# Side-chain swaps in a minibinder for ribosomal protein bS6

The starting design is a helical, 79-residue minibinder modelled against small ribosomal subunit protein bS6 from Epsilonproteobacteria. Its second helix lies across the target's β-sheet, its fifth spans the sheet and a target helix, and its first reaches a target loop. All structures here are computed, so every effect on binding is a prediction, not a measurement.

Target: MRHYETMFILKPTLVEEEIKSKIEFYKEVITKHHGVIETSLDMGMRNLAYEIKKHKRGYYYVAYFKAEPSMIVELERLYRINEDVLRFIVIKYESKKEVEAWHALVDRANKKPSHAKEKHEKTEHTHSHHTEEAESVGSHSE

Starting design: QSEREKLFKFIIKKFTKKGISPELIERFFLAVFPLLQDDSEVENLKKYIEKNPDEIIKLVKKNDFSGVRITVLEILDKQ

A model of the two together, with the target as the first chain:
Amino acid sequence: MRHYETMFILKPTLVEEEIKSKIEFYKEVITKHHGVIETSLDMGMRNLAYEIKKHKRGYYYVAYFKAEPSMIVELERLYRINEDVLRFIVIKYESKKEVEAWHALVDRANKKPSHAKEKHEKTEHTHSHHTEEAESVGSHSE
Amino acid sequence: QSEREKLFKFIIKKFTKKGISPELIERFFLAVFPLLQDDSEVENLKKYIEKNPDEIIKLVKKNDFSGVRITVLEILDKQ
């Protein structure tokens, strides 16, 4: 397994349920290919500083994971075909120094206060939770 | 104008003058923004790049974004 980081930016016009669904989709791509997500950062909606493509905002998400290099091509392909993904990057950490930096990045991510730390139970970031909660599943027989 | 916007404008201006493409500038922002947790870190990074731009610019031109992340972490840990 190798050490990876990925970040993707979703269209600002997506509603909260769509954002959550896209995030879970890419996390499942990683885990279905036997990758291990070490931690992640839900950075939320942010202004884009560079107006190269006329978009001014996007929803940012970052994952730190370990995976076989062979699945990275598929991850990037799935990003590329998804119209809701404005941008993505995948960074490989190979050398000893790079892997040490990867661990440091994981540690920084784990120390941040994150409103999405347990997104299902926290619910505020979630869009429809309050009308019924189903502890994150839509099983509210409400 | 937020501190992140001040950094963005500075980086765009500086990197464009050094011949860095808009695509690589965008990748720099993608690589760096997860590291910046508060305005103090944003300001510290901006000040460092104002004084010592060449190493970061060299890494960006090589598309070496793990090197960019390592360098930025070192900058933030020293401040």

Every swap is made in the binder. Each mutant is built from, and compared with, the current lead, which at first is the starting design.

## 1. L30F and S66W

Binder L30, in helix 2, rests on target M7, R87 and I89, while S66, in helix 5, touches target Y93 and hydrogen-bonds to E98. Predicted affinity decreases, and the mutant has no reliable placement. Either large aromatic ring may crowd its site.

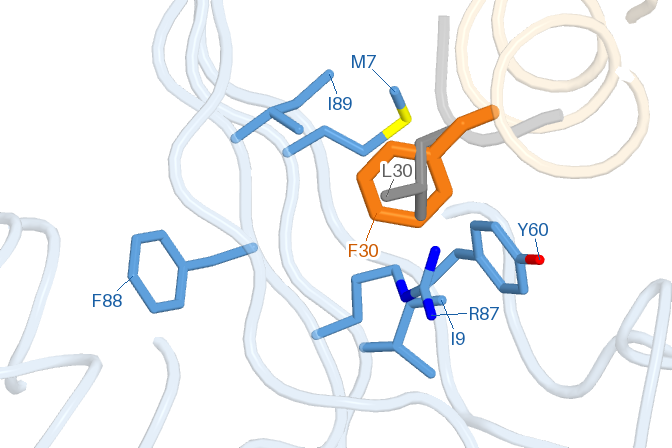
L30F beside target M7, R87 and I89, with the old side chain gray, the new one orange and target residues blue. Here and below, any dashes link polar atoms that lie close in one sampled model; the text follows the consensus of the predictions, so the two can differ.

## 2. F29L and L30Q

Binder F29 has no consistent target partner, whereas L30 covers target M7, R87 and I89. The modelled interaction gets weaker, and its geometry is uncertain. Polar glutamine may suit this greasy patch poorly, though F29L could also disturb the binder's own packing.

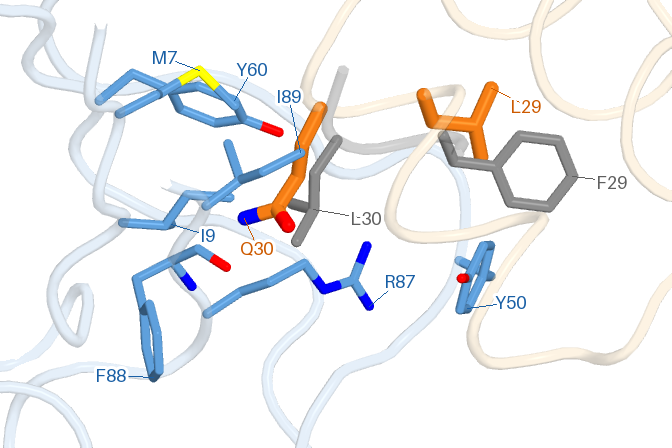
F29L and L30Q near target M7, R87 and I89.

## 3. R4N, E26L and L30K

Binder R4, in helix 1, lies near the similarly charged target R46. E26 forms a salt bridge with target R87, which L30 also touches. This mutant ranks lower, without a dependable pose. Removing an acid and adding a base beside that arginine is plausibly unfavorable.

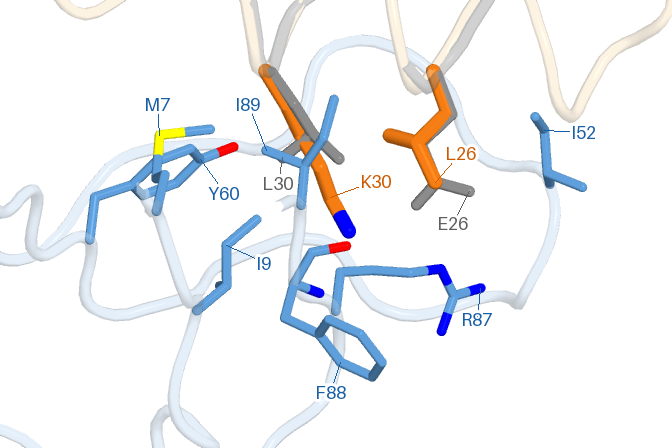
L30K and E26L near target M7, R87 and I89, with the mutant laid onto the earlier design's pose.

## 4. S66M

Binder S66 contacts target Y93 and hydrogen-bonds to E98. Predicted binding is essentially unchanged, so the starting design stays. Methionine lies against both target residues, and its extra packing may offset the lost hydrogen bond.

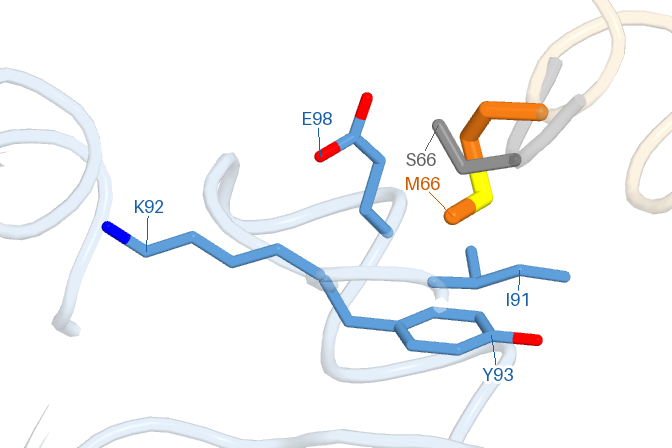
S66M with target Y93 and E98.

## 5. R4L, Q37E and K47R

Binder R4 sits near target R46, loop residue Q37 grazes target R108 and K112, and K47, in helix 3, has no regular target contact. The result is a predicted gain, and this mutant becomes the current lead.

L4 packs against target A49, E37 forms salt bridges with target R108 and K112, and R47 stays clear of the interface. Binder F33 also settles on target R46 and Y60. Relieved repulsion and new charge pairing probably help, but their shares cannot be separated.

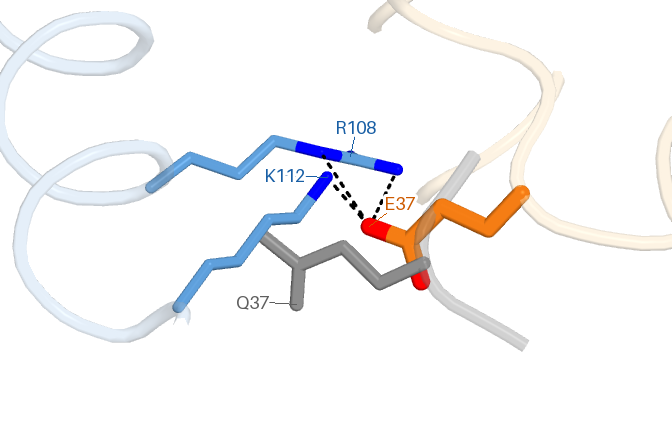
Q37E with target R108 and K112.

## 6. L4V, L36I and G67D

Binder L4 rests on target A49, while L36 and G67 only brush target R46 and E98, respectively. Predicted binding is reduced. V4 still reaches A49, but I36 has no lasting contact, and binder E37 loses its bridge to target K112. D67 puts a negative charge near target E98, a likely penalty.

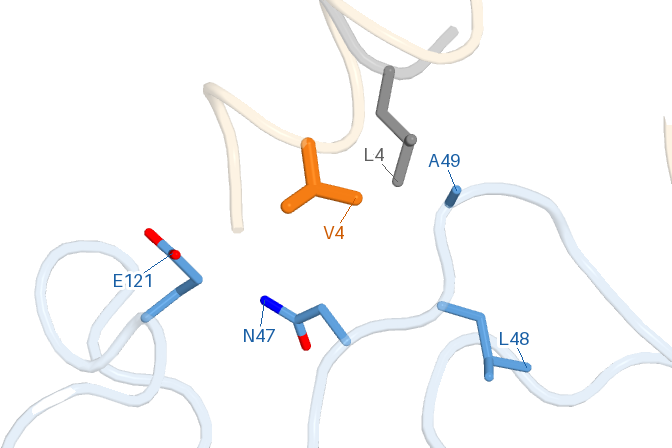
L4V with target N47, L48 and A49.

## 7. F8Y, L30F and L35V

Binder F8 lies against target A49 and Y50, L30 sits on the sheet, and the L35 backbone hydrogen-bonds to target R108. Predicted affinity decreases sharply, and no convincing pose emerges. L30F recurs from mutant 1, hinting at crowding, although valine's low helix propensity could also matter.

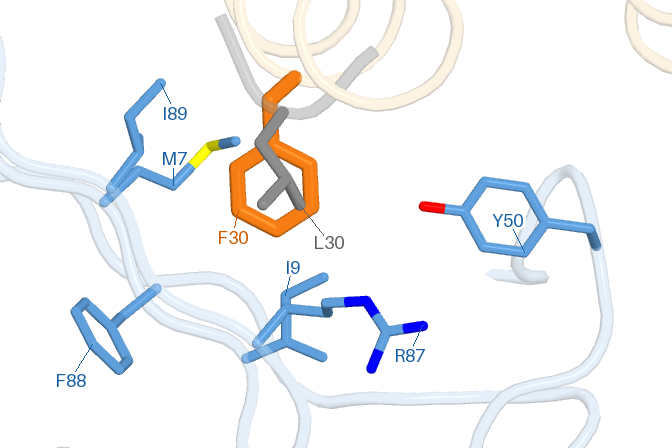
L30F among target M7, R87 and I89.

## 8. E26M, R27E and L30M

In the current lead, binder E26 pairs with target R87 and hydrogen-bonds to Y50. R27 and L30 both touch target I89. A large predicted loss follows, leaving the placement unresolved. Methionine cannot reproduce E26's polar contacts, which may matter, but the neighboring swaps are also suspects.

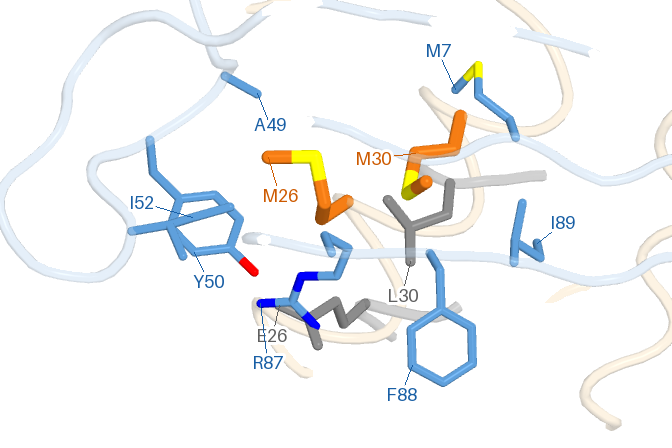
L30M and E26M near target M7, Y50, R87 and I89.

## 9. L30E, E41P and L73N

Binder L30 covers the sheet patch, E41 forms a salt bridge with target R108, and L73 leans on target L105 and R108. The mutant ranks far lower and lacks a trustworthy pose. Polar groups replace hydrophobic contacts on both main helices, and proline may distort helix 3.

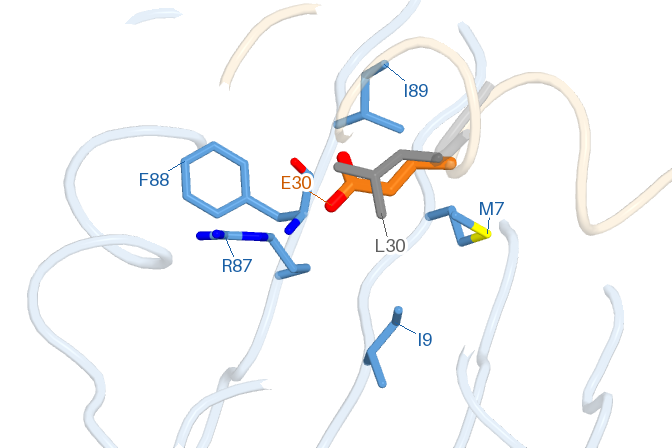
L30E near target M7, R87 and I89.

## 10. F8M and L30N

Binder F8 contacts target A49 and Y50, and L30 contacts target M7, R87 and I89. The modelled interaction gets weaker. M8 keeps only A49, N30 keeps only M7, and binder E26 loses its hydrogen bond to target Y50. Despite new contacts elsewhere, thinner packing at the swapped sites probably costs more.

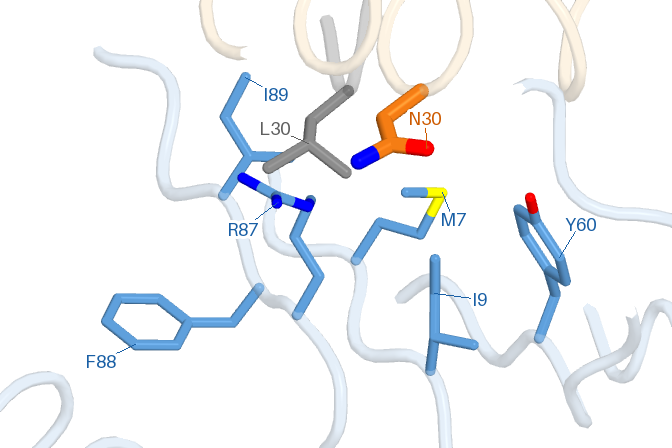
L30N with target M7, R87 and I89.

## 11. R27Y

Binder R27 packs against target I89. Swapping it alone produces a predicted loss. Y27 only skims target R87 and F88, and the binder shifts, breaking the contacts of its F8 and E26 with target Y50 (packing and a hydrogen bond, respectively) and of L30 with target R87. A rigid ring seems unable to lie along I89 as arginine's flexible chain does.

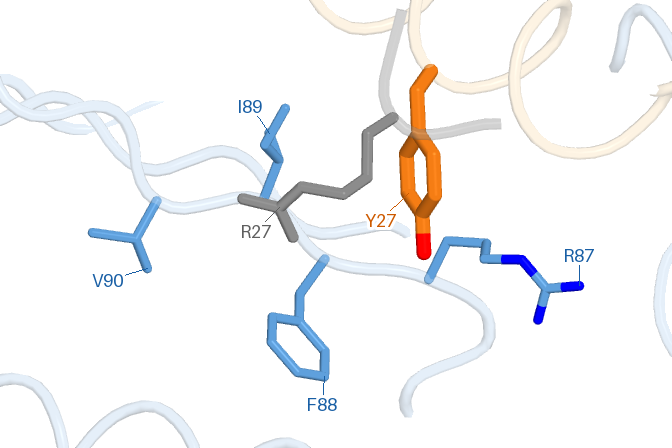
R27Y beside target R87, F88 and I89.

## 12. R69K

Binder R69, in helix 5, forms a salt bridge with target E5, hydrogen-bonds to target Y64 and Y93, and packs against I91 and L105. Predicted affinity increases greatly, making this the current lead.

K69 keeps the salt bridge and packing but drops the hydrogen bonds, so the contacts do not explain the gain. Lysine's smaller tip may simply fit more easily.

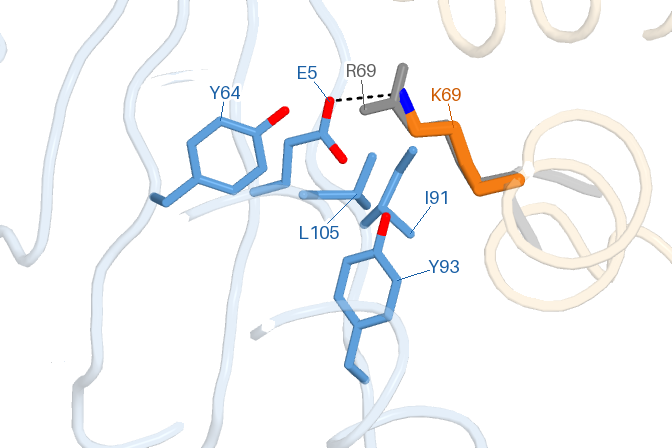
R69K with target E5, Y64, I91, Y93 and L105.

## 13. F8Y and E41Q

Binder F8 rests on target A49 and Y50, and E41 pairs with target R108. Predicted binding is improved, and both swaps are carried forward. Y8 keeps the same partners, while Q41 hardly reaches R108, leaving no evident cause for the gain. The result does suggest that F8Y was not the main problem in mutant 7.

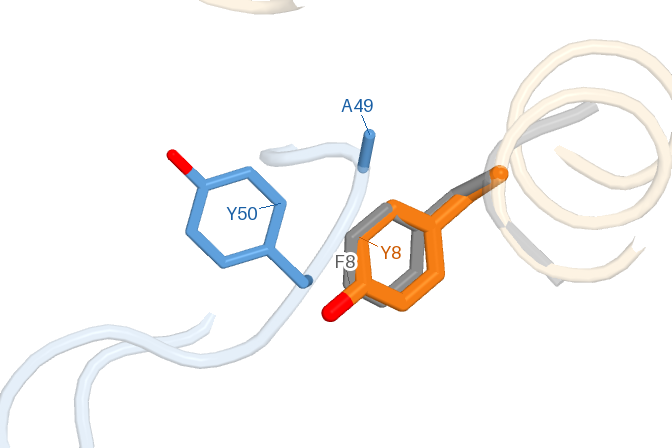
F8Y against target A49 and Y50.

## 14. L30I and L73V

Binder L30 touches target M7, R87 and I89, and L73 touches target L105 and R108. The mutant ranks about level, and the current lead is retained. I30 keeps R87 and I89, V73 only grazes its partners, and binder E74 loses its bridge to target K97. Binder P34 may compensate by packing on target M7 and gaining a backbone hydrogen bond to K112.

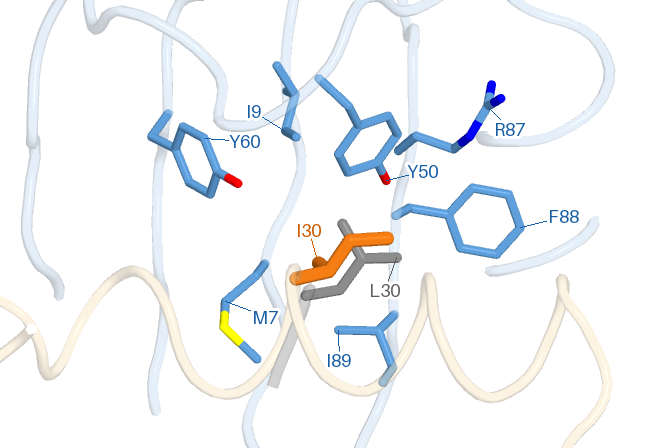
L30I with target M7, R87 and I89.

## 15. F33K and K69R

Binder F33 lies on target M43, R46 and Y60, while K69 pairs with target E5. The modelled interaction gets much weaker, with no credible pose. K69R undoes the swap favored in mutant 12, but earlier designs docked with arginine there. Lysine at position 33 may therefore add to the loss, perhaps by repelling target R46.

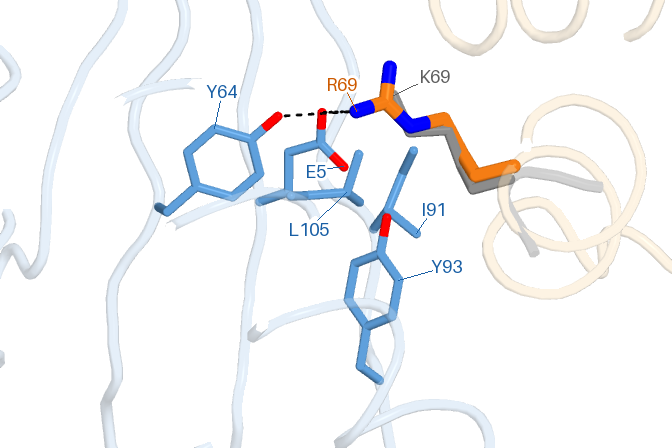
K69R near target E5, Y64, I91 and Y93.

## 16. F33E, I49V and S66A

Binder F33 covers target M43, R46 and Y60, I49 has no stable target contact, and S66 touches target Y93 and hydrogen-bonds to E98. Predicted affinity holds about steady, so the current lead stands. E33 packs against and hydrogen-bonds to target Y60, V49 remains outside the interface, and A66 touches target Y93 and E98. An acid at position 33 appears easier to accommodate than a base.

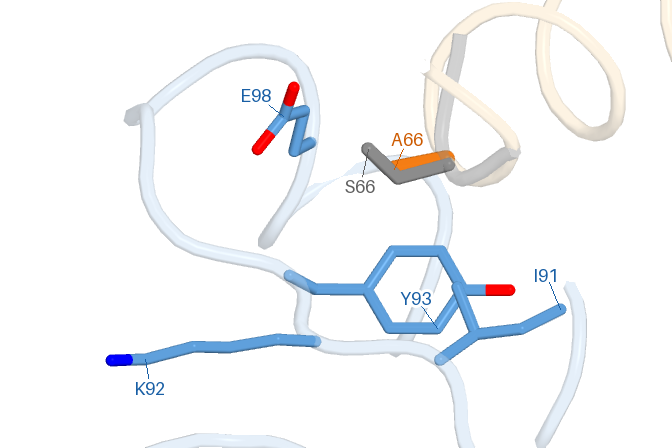
S66A with target Y93 and E98.

## The final design and what the target favors

The best design is mutant 13, carrying R4L, F8Y, Q37E, E41Q, K47R and R69K. Its predicted binding is far stronger than the starting design's, and its interface is modelled with confidence.

Final design: QSELEKLYKFIIKKFTKKGISPELIERFFLAVFPLLEDDSQVENLKRYIEKNPDEIIKLVKKNDFSGVKITVLEILDKQ

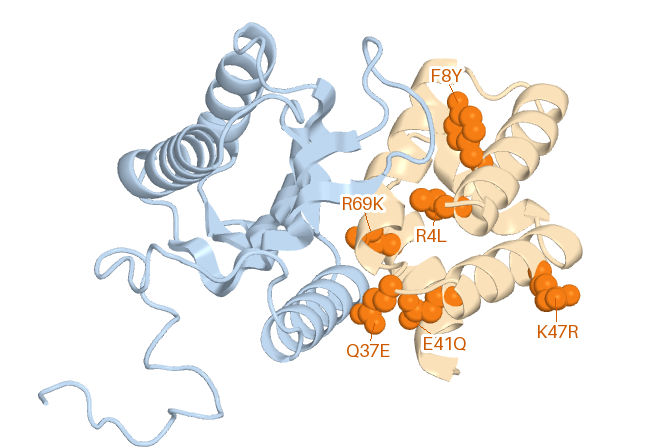
The final complex, with the target pale blue, the binder pale orange and side chains that differ from the start as orange spheres.

On helix 2, the predictions favor a branched aliphatic side chain at binder position 30, over target M7, R87 and I89. Leucine serves and isoleucine appears tolerated. Every other replacement accompanies a loss, though always alongside other swaps. Nearby, they favor keeping E26 against target Y50 and R87, and R27 along target I89. Helix 1 meets the target's A49–Y50 loop with leucine at position 4 and an aromatic ring at position 8.

On helix 5, the clearest predicted preference is lysine over arginine at position 69, facing target E5. Binder F65, I70 and L73 supply hydrophobic packing on target I91, A101 and L105, while position 66 accepts serine, methionine or alanine. Binder acids E37, E74 and D77 complement the target's basic K97, R108 and K112.

The predictions argue against tyrosine at position 27 and, more tentatively, against polar or aromatic residues at position 30, positive charge near target R46, and added negative charge beside target E98.